# Shaping a minibinder against a DUF6942 protein

An arginine sits beside a tyrosine on a loop of our target, a DUF6942 family protein from Aliamphritea. Its side chain offers a binder both a positively charged tip and a long stem to lean against. Our starting binder is a helical protein of 88 residues.

Target: MNERLSSLGNPHAEIRLYLPTPPALENGWQGYDDTVRQNGNHWRKILIILSKIVAQTDDWRYHRDNRLLESEAIDFSNQLNSRAALHLVAGKASWERLGLVRADQSPADAGFTALDDSTVLWRRDNLILTPYPDYRQFPNRQIDCLRSALGNDLR

Starting binder: MPLSLDEIVNRLRRRVDLEPEQWDQFYDAVDRMIAAESAAALAREAAGEPELSPAEEEFNRFYRRLLDILESGEDARARLLELIREAQ

Backbone model:
Amino acid sequence: MNERLSSLGNPHAEIRLYLPTPPALENGWQGYDDTVRQNGNHWRKILIILSKIVAQTDDWRYHRDNRLLESEAIDFSNQLNSRAALHLVAGKASWERLGLVRADQSPADAGFTALDDSTVLWRRDNLILTPYPDYRQFPNRQIDCLRSALGNDLR
Amino acid sequence: MPLSLDEIVNRLRRRVDLEPEQWDQFYDAVDRMIAAESAAALAREAAGEPELSPAEEEFNRFYRRLLDILESGEDARARLLELIREAQ
């Protein structure tokens, strides 16, 4: 069995984002701009949305350019990492891959409670189900909602 | 199959040399257009409205303008900077 990239960022991260497919990184993680150069607009949107969610201040561009993945992680494995305080599981494919919601099941039936009126964000304990991080699926209103929920939990 | 917006953006990024701040301004414009178009499309479908909303028509014009810029060769940088200026 060949080893695959299982995660990026802080192995002790309090916040972990789960996505299905890692980016191409010729020399490992070298920051936002390097990742966008190698992977294009798809990964640009992921990293910006992640930065908007987790930045300690309203200056998400500072986080993106100077702090990204220092205190958070992106995880591509098939298992939740129990060391994380909060798990952000993005997109139905990842919900299913991690065994959190079956393809024929609603999040509510799996014991999750909606965090927002549009029923886009769902929570059970320290698990949050989100849309895949692109602006068609994860608009700024819901990004702000998630950021607010994180502030309440972590501080 | 027409090019996706993501692929147009990727090709512009590879072909045109802009400062990081200028790329950020461009990306902001792209992301706003996508968000507005998506919200308007959902509202139109929910209402059963057959005609495109102004936001959807604006997105179509924006998409075509980016295609024209990509195909403009040596003029691409100047045209992209003009688009960025207009979006401010």
């Amino acid at each position: 069995m060949n080893e695959r990239l299982s995660s990026l960022g802080n192995p002790h991260a309090e916040i972990r984002l789960y996505l299905p497919t890692p980016p191409a990184l010729e020399n490992g993680w070298q920051g936002y701009d390097d990742t966008v150069r190698q992977n294009g607009n798809h990964w640009r949107k992921i990293l910006i949305i992640l930065s908007k969610i987790v930045a300690q201040t309203d200056d998400w561009r500072y986080h993106r350019d100077n702090r990204l993945l220092e205190s958070e992680a992106i995880d591509f494995s098939n298992q939740l990492n129990s060391r994380a305080a909060l798990h952000l599981v993005a997109g139905k494919a990842s919900w299913e891959r991690l065994g959190l919601v079956r393809a024929d099941q609603s999040p509510a039936d799996a014991g999750f409670t909606a965090l927002d009126d549009s029923t886009v964000l769902w929570r059970r304990d320290n698990l949050i189900l989100t849309p895949y991080p692109d602006y068609r699926q994860f608009p700024n209103r819901q990004i702000d909602c998630l950021r607010s929920a994180l502030g309440n939990d972590l501080r | 199959m027409p090019l996706s917006l993501d692929e147009i953006v990727n090709r512009l990024r590879r072909r045109v040399d802009l400062e990081p701040e200028q790329w950020d301004q461009f990306y902001d414009a792209v992301d706003r257009m996508i968000a507005a178009e998506s919200a308007a499309a959902l509202a139109r479908e929910a209402a059963g409205e057959p005609e495109l909303s102004p936001a959807e028509e604006e997105f179509n014009r924006f998409y075509r303008r980016l295609l024209d810029i990509l195909e403009s060769g040596e003029d691409a940088r100047a045209r992209l900077l003009e688009l960025i200026r207009e979006a401010q």

Every structure and every effect on binding here comes from computation, not experiment. Each mutant is built on the best design so far, and substitutions are always in the binder.

## 1. Position 28

If we change aspartate 28 to tyrosine, the binder is predicted to bind far less strongly. Asp28, on helix 2, forms a salt bridge with the target's Arg61. Tyrosine has no charge to offer, which may be why the mutant cannot be placed reliably on the target.

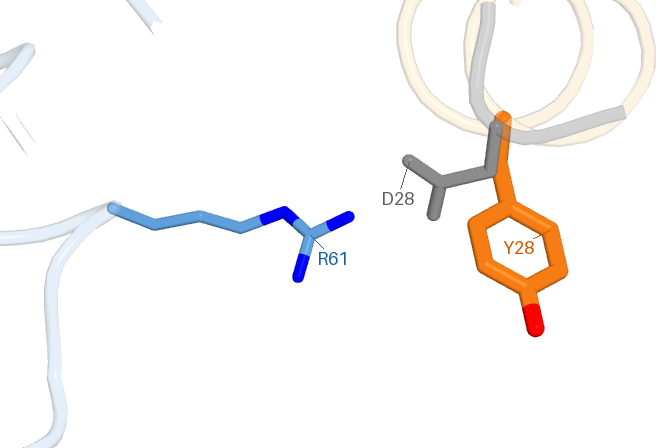
Aspartate 28 to tyrosine near the target's Arg61, with the old side chain gray, the new one orange and target residues blue. The close-ups each come from a single predicted structure, whose polar contacts are dashed; a bond that most other predictions lack is treated as absent in the text.

## 2. Positions 6 and 31

With aspartate 6 to phenylalanine and aspartate 31 to glutamate, the binder likely ranks far below the starting design. Asp6, on helix 1, hydrogen-bonds to the target's Asn41 and pairs with its Lys45. Asp31, on helix 2, pairs with the target's Arg44 and rests against its Tyr135. No convincing complex emerges, and either substitution could be responsible.

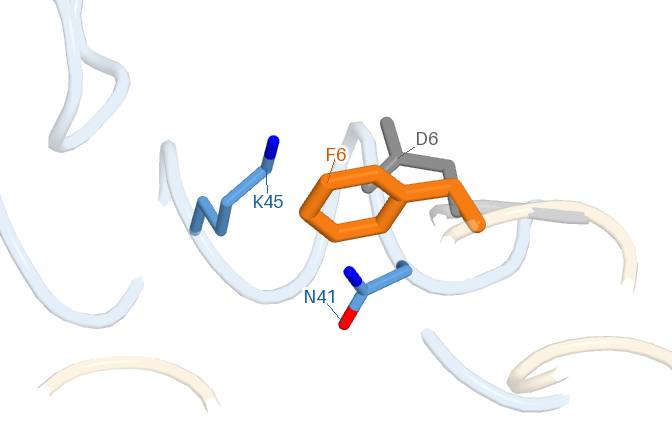
Aspartate 6 to phenylalanine, overlaid on the earlier pose beside the target's Asn41 and Lys45.

## 3. Positions 37 and 38

For glutamate 37 to tryptophan with serine 38 to glutamine, the computed verdict is a badly impaired binder. Gln38 presses against the target's Arg136, which serine only grazes, but Trp37 gives up a salt bridge to that arginine and finds no lasting partner. The binder's Asp6, Val9 and Ile34 also lose packing.

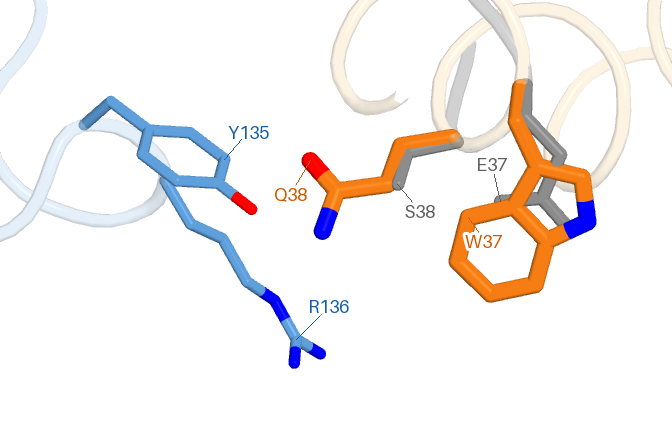
Glutamate 37 to tryptophan and serine 38 to glutamine near the target's Tyr135 and Arg136, with the old binder overlaid on the new pose.

## 4. Positions 13 and 24

Changing arginine 13 to leucine and aspartate 24 to glutamate is predicted to reduce affinity relative to the starting design. Leu13 brushes the target's Val36, where arginine has no stable contact, and Glu24 keeps the salt bridges to the target's Arg61 and Arg64. These contacts do not explain the decline.

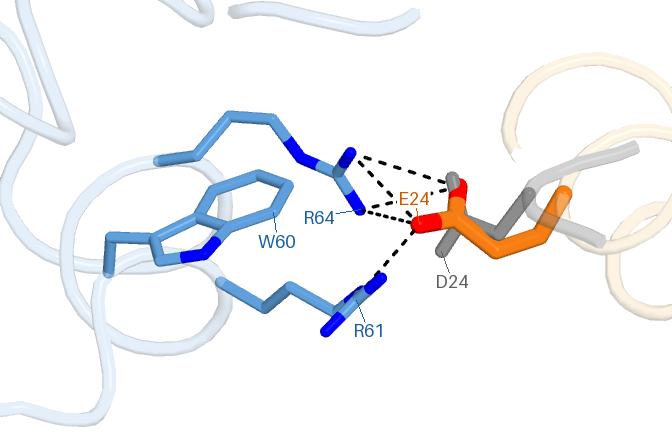
Aspartate 24 to glutamate beside the target's Trp60, Arg61 and Arg64.

## 5. Position 37

The expected effect of glutamate 37 to arginine is to weaken binding sharply. An acid paired with the target's Arg136 becomes a positive residue, and the model finds no trustworthy binding position. Repulsion is a plausible cause.

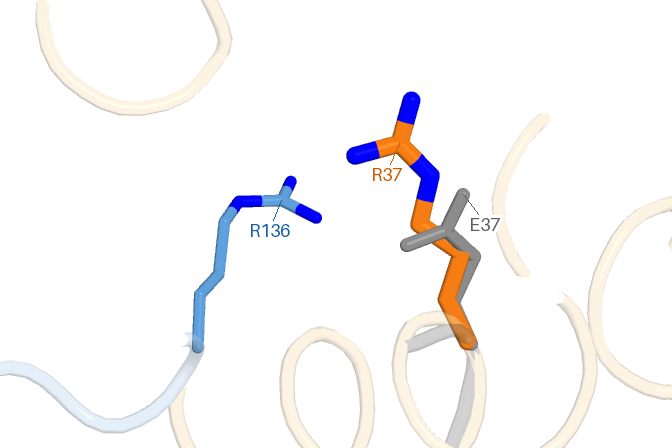
Glutamate 37 to arginine, overlaid on the earlier pose beside the target's Arg136.

## 6. Position 6

If we change aspartate 6 to lysine, modelled binding becomes far weaker. The mutant's placement is uncertain, probably because a positive side chain replaces the acid that engages the target's Asn41 and positively charged Lys45.

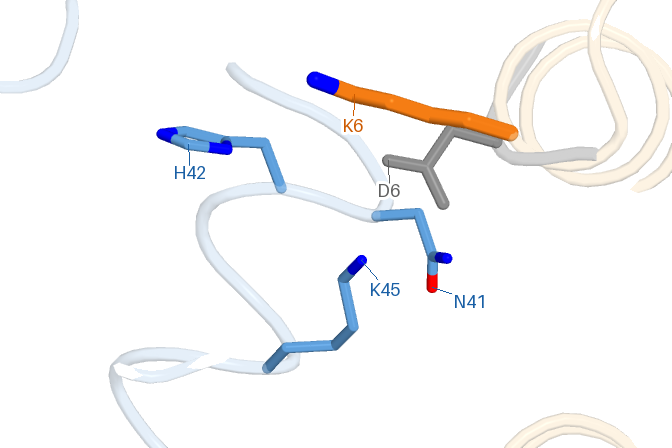
Aspartate 6 to lysine, overlaid on the earlier pose beside the target's Asn41, His42 and Lys45.

## 7. Positions 24 and 34

With aspartate 24 to glutamate and isoleucine 34 to threonine, the binder likely ranks far above the starting design. Glu24 retains its salt bridges. Ile34 lies against the target's Arg136, while the smaller Thr34 also meets its Tyr135, and the binder's Ser38 gains a hydrogen bond to that tyrosine's backbone. Threonine may let helix 2 settle closer to the loop, though neither substitution is tested alone. Both carry forward.

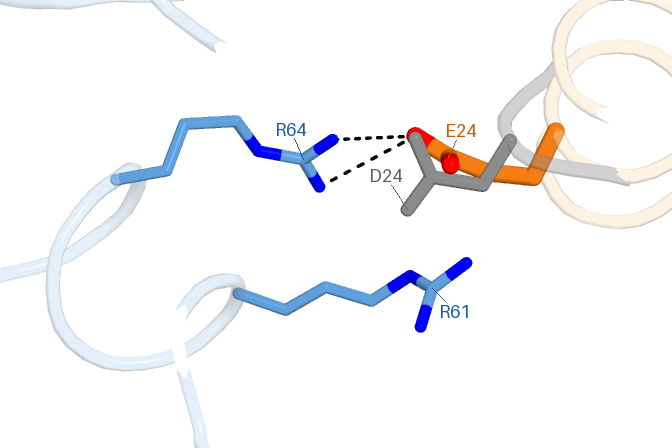
Aspartate 24 to glutamate beside the target's Arg61 and Arg64.

## 8. Positions 6, 34 and 59

For aspartate 6 to alanine, threonine 34 to valine and phenylalanine 59 to valine, the predicted verdict is a much poorer binder. The mutant sheds the acid facing the target's Lys45, the threonine hydroxyl, and a helix 3 ring that leans on the target's Arg136. It has no dependable docked structure, and the three effects cannot be separated.

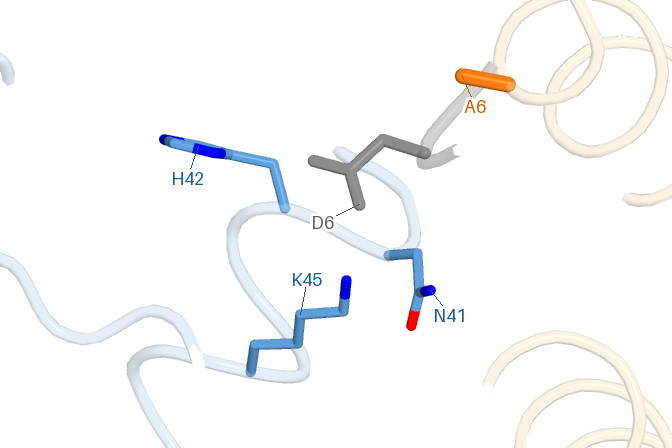
Aspartate 6 to alanine beside the target's Asn41, His42 and Lys45.

## 9. Positions 10, 35 and 37

Together, asparagine 10 to aspartate, alanine 35 to glutamine and glutamate 37 to glutamine are predicted to enhance affinity over the best design so far. Asp10 keeps a hydrogen bond to the target's Asn41 backbone and adds packing against its Gly40. Where Ala35 meets only the target's Tyr135, Gln35 also reaches its Pro139 and Asn140, hydrogen-bonding to the latter's backbone and side chain. The binder's Leu42 gains contact with the target's Val120 and Pro139.

These gains apparently outweigh the salt bridges lost from position 37 to the target's Arg136 and from Glu24 to the target's Arg61. All three substitutions carry forward.

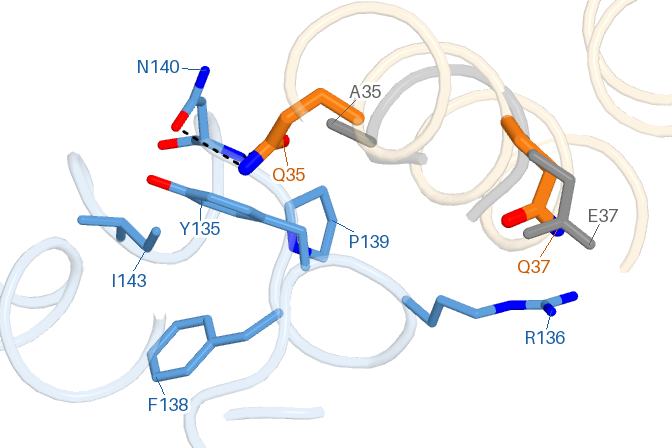
Alanine 35 to glutamine and glutamate 37 to glutamine near the target's Tyr135, Arg136, Pro139 and Asn140.

## 10. Position 39

Alanine 39 to aspartate is expected to leave binding about as it is. Alanine skims the target's Pro139, and aspartate adds only glancing contact with its Asn140 and Arg141, while the binder's Gln35 loses some contacts. This looks like the edge of the interface, and Ala39 stays.

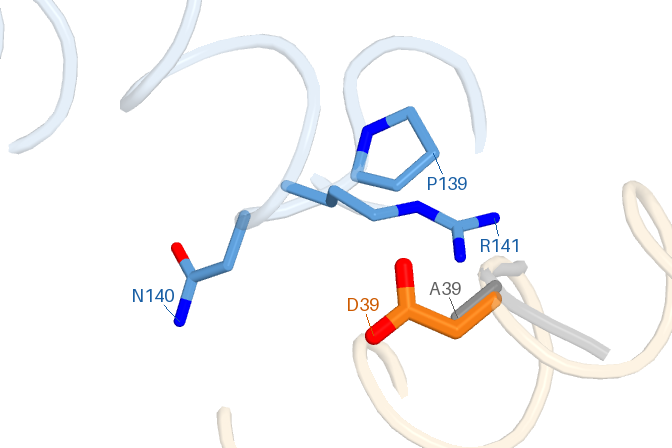
Alanine 39 to aspartate beside the target's Pro139, Asn140 and Arg141.

## 11. Positions 9 and 41

If we change valine 9 to isoleucine and alanine 41 to glutamate, the binder is predicted to bind less strongly. Ile9 sits against the target's Asn41, as valine does. The binder's position 41, previously without a steady partner, gains a salt bridge to the target's Arg136, but the binder's Phe59 loses its packing there. The trade may be unfavorable.

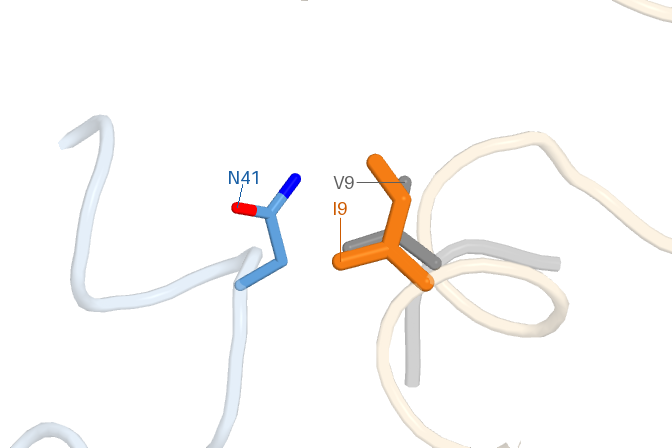
Valine 9 to isoleucine beside the target's Asn41.

## 12. Positions 9 and 13

With valine 9 to isoleucine and arginine 13 to tyrosine, the binder likely ranks below the best design so far. Ile9 still meets the target's Asn41, and position 13 remains unengaged. The binder's Glu24 and Ser38 gain polar contacts, but Leu42 leaves the target's Val120 and Phe59 leaves the target's Arg136. The lost packing may matter more.

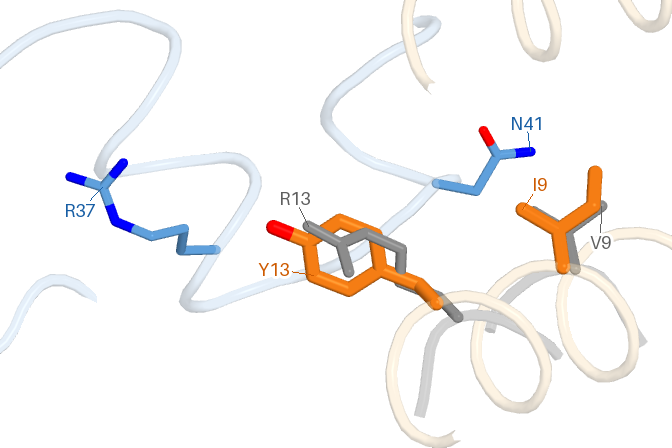
Valine 9 to isoleucine and arginine 13 to tyrosine near the target's Arg37 and Asn41.

## 13. Positions 9 and 59

For valine 9 to isoleucine with phenylalanine 59 to tyrosine, the computed verdict is an impaired binder. Ile9 keeps valine's contact, Tyr59 only grazes the target's Arg136, and Leu42 again loses the target's Val120. All three Ile9 mutants fall behind, hinting that the extra bulk fits poorly, but each has a second substitution and loses packing at position 59.

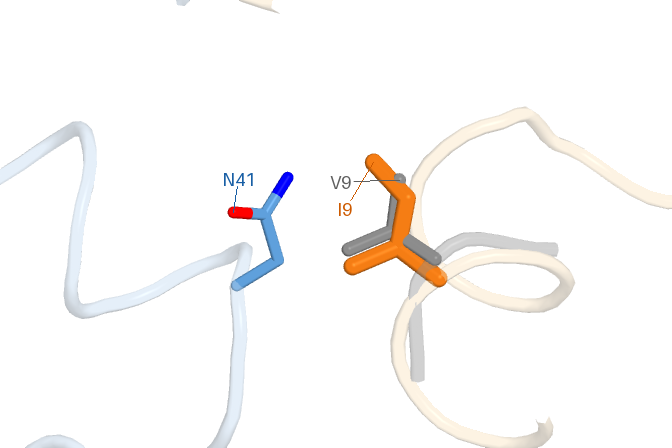
Valine 9 to isoleucine next to the target's Asn41.

## 14. Positions 10, 35 and 59

Aspartate 10 to serine, glutamine 35 to arginine and phenylalanine 59 to arginine are together predicted to reduce affinity greatly. Ser10 keeps its hydrogen bond but loses packing against the target's Gly40. Arg35 still bonds to the target's Asn140 but brings positive charge near its Lys52, while Arg59 and Thr34 lose touch with the target's Arg136. Repulsion and poorer packing plausibly outweigh new salt bridges elsewhere.

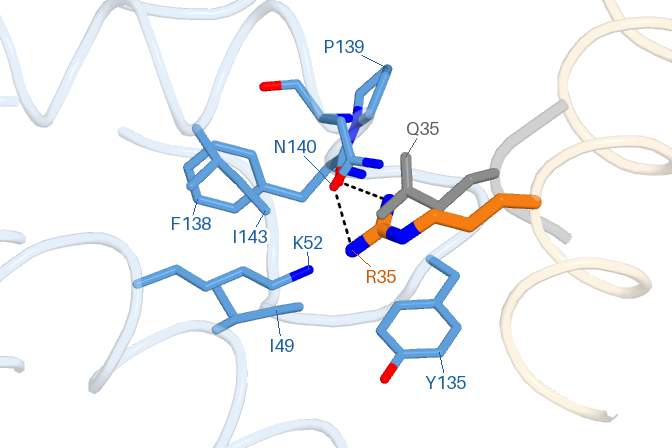
Glutamine 35 to arginine near the target's Lys52, Tyr135, Phe138 and Asn140.

## 15. Positions 31 and 42

The modelled effect of aspartate 31 to glutamate with leucine 42 to isoleucine is to weaken binding severely. The longer acid switches its salt bridge from the target's Arg44 to its Lys52. Ile42 keeps the target's Pro139 but loses its Val120, and Phe59 comes off the target's Arg136. Reach and branching seem to matter even when chemistry is conserved.

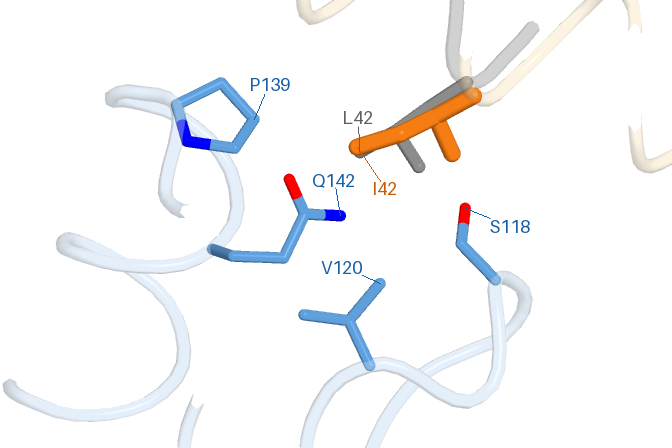
Leucine 42 to isoleucine near the target's Ser118, Val120, Pro139 and Gln142.

## 16. Positions 10, 27 and 34

If we change aspartate 10 to asparagine, tyrosine 27 to tryptophan and threonine 34 to arginine, binding is expected to be far weaker. Asn10 merely restores the starting residue. Tryptophan enlarges a ring lying against the target's Arg44, and Arg34 puts positive charge where threonine meets the target's Arg136. Crowding or repulsion is possible, but there is no reliable complex to inspect.

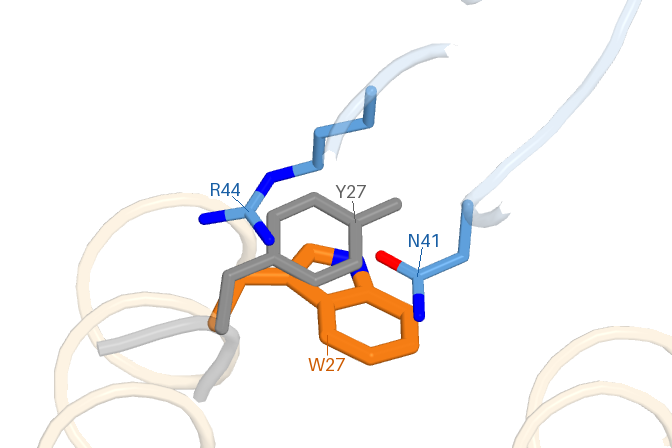
Tyrosine 27 to tryptophan beside the target's Asn41 and Arg44.

## 17. Positions 31, 39 and 59

With aspartate 31 to serine, alanine 39 to glycine and phenylalanine 59 to isoleucine, the binder likely ranks far below the best design so far. It lacks the acid for the target's Arg44 and the ring for its Arg136, and glycine tends to loosen helices. Any of these could explain why no clear binding mode appears.

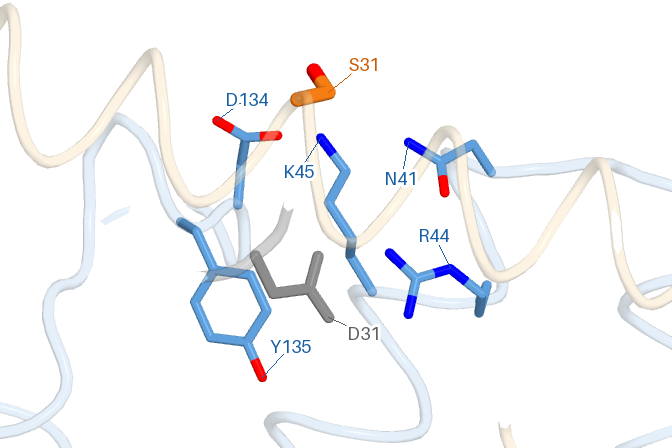
Aspartate 31 to serine, overlaid on the earlier pose near the target's Arg44, Lys45 and Tyr135.

## 18. Position 35

For glutamine 35 to asparagine, the predicted verdict is an improved binder. The shorter amide keeps the packing against the target's Tyr135, Pro139 and Asn140, along with the hydrogen bonds to Asn140. Ser38 gains a hydrogen bond to the target's Arg136 backbone, although Leu42 loses the target's Val120. Asparagine may draw helix 2 closer to the loop, and it is kept.

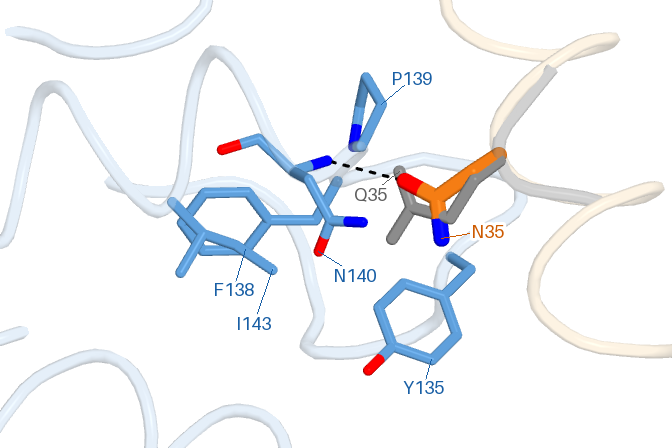
Glutamine 35 to asparagine near the target's Tyr135, Pro139 and Asn140.

## What this target wants

Mutant 18 is the best design overall, predicted to bind far better than the start. It carries Asp10, Glu24, Thr34, Asn35 and Gln37.

Final binder: MPLSLDEIVDRLRRRVDLEPEQWEQFYDAVDRMTNAQSAAALAREAAGEPELSPAEEEFNRFYRRLLDILESGEDARARLLELIREAQ

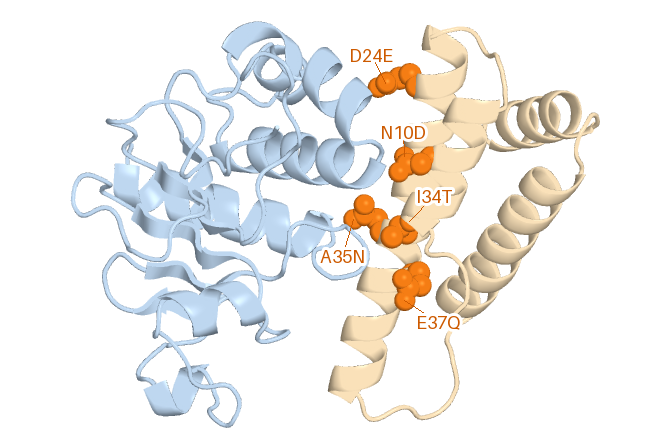
The final complex, with the target pale blue, the binder pale orange and side chains that differ from the start as orange spheres.

The predictions favor acids facing the target's positively charged helical residues: the binder's Asp6, Glu24, Asp28 and Asp31 pair with the target's Lys45, Arg64, Arg61 and Arg44, respectively. Nearby, the binder's Val9, Asp10 and Tyr27 supply packing.

Along the target's loop, they favor compact polar side chains. The binder's Thr34 nestles against the target's Tyr135 and Arg136, Ser38 bonds to their backbones, and a short amide at position 35 holds the target's Asn140. The binder's Leu42 adds nonpolar contact with the target's Pro139.

They disfavor positive residues at binder positions 6 and 37 and tyrosine at 28. Less certainly, since these come in combinations, they argue against arginine at 34 or 35, isoleucine at 9, and replacing Asp31 or Phe59. An extra salt bridge does not appear worth sacrificing a close fit to the loop.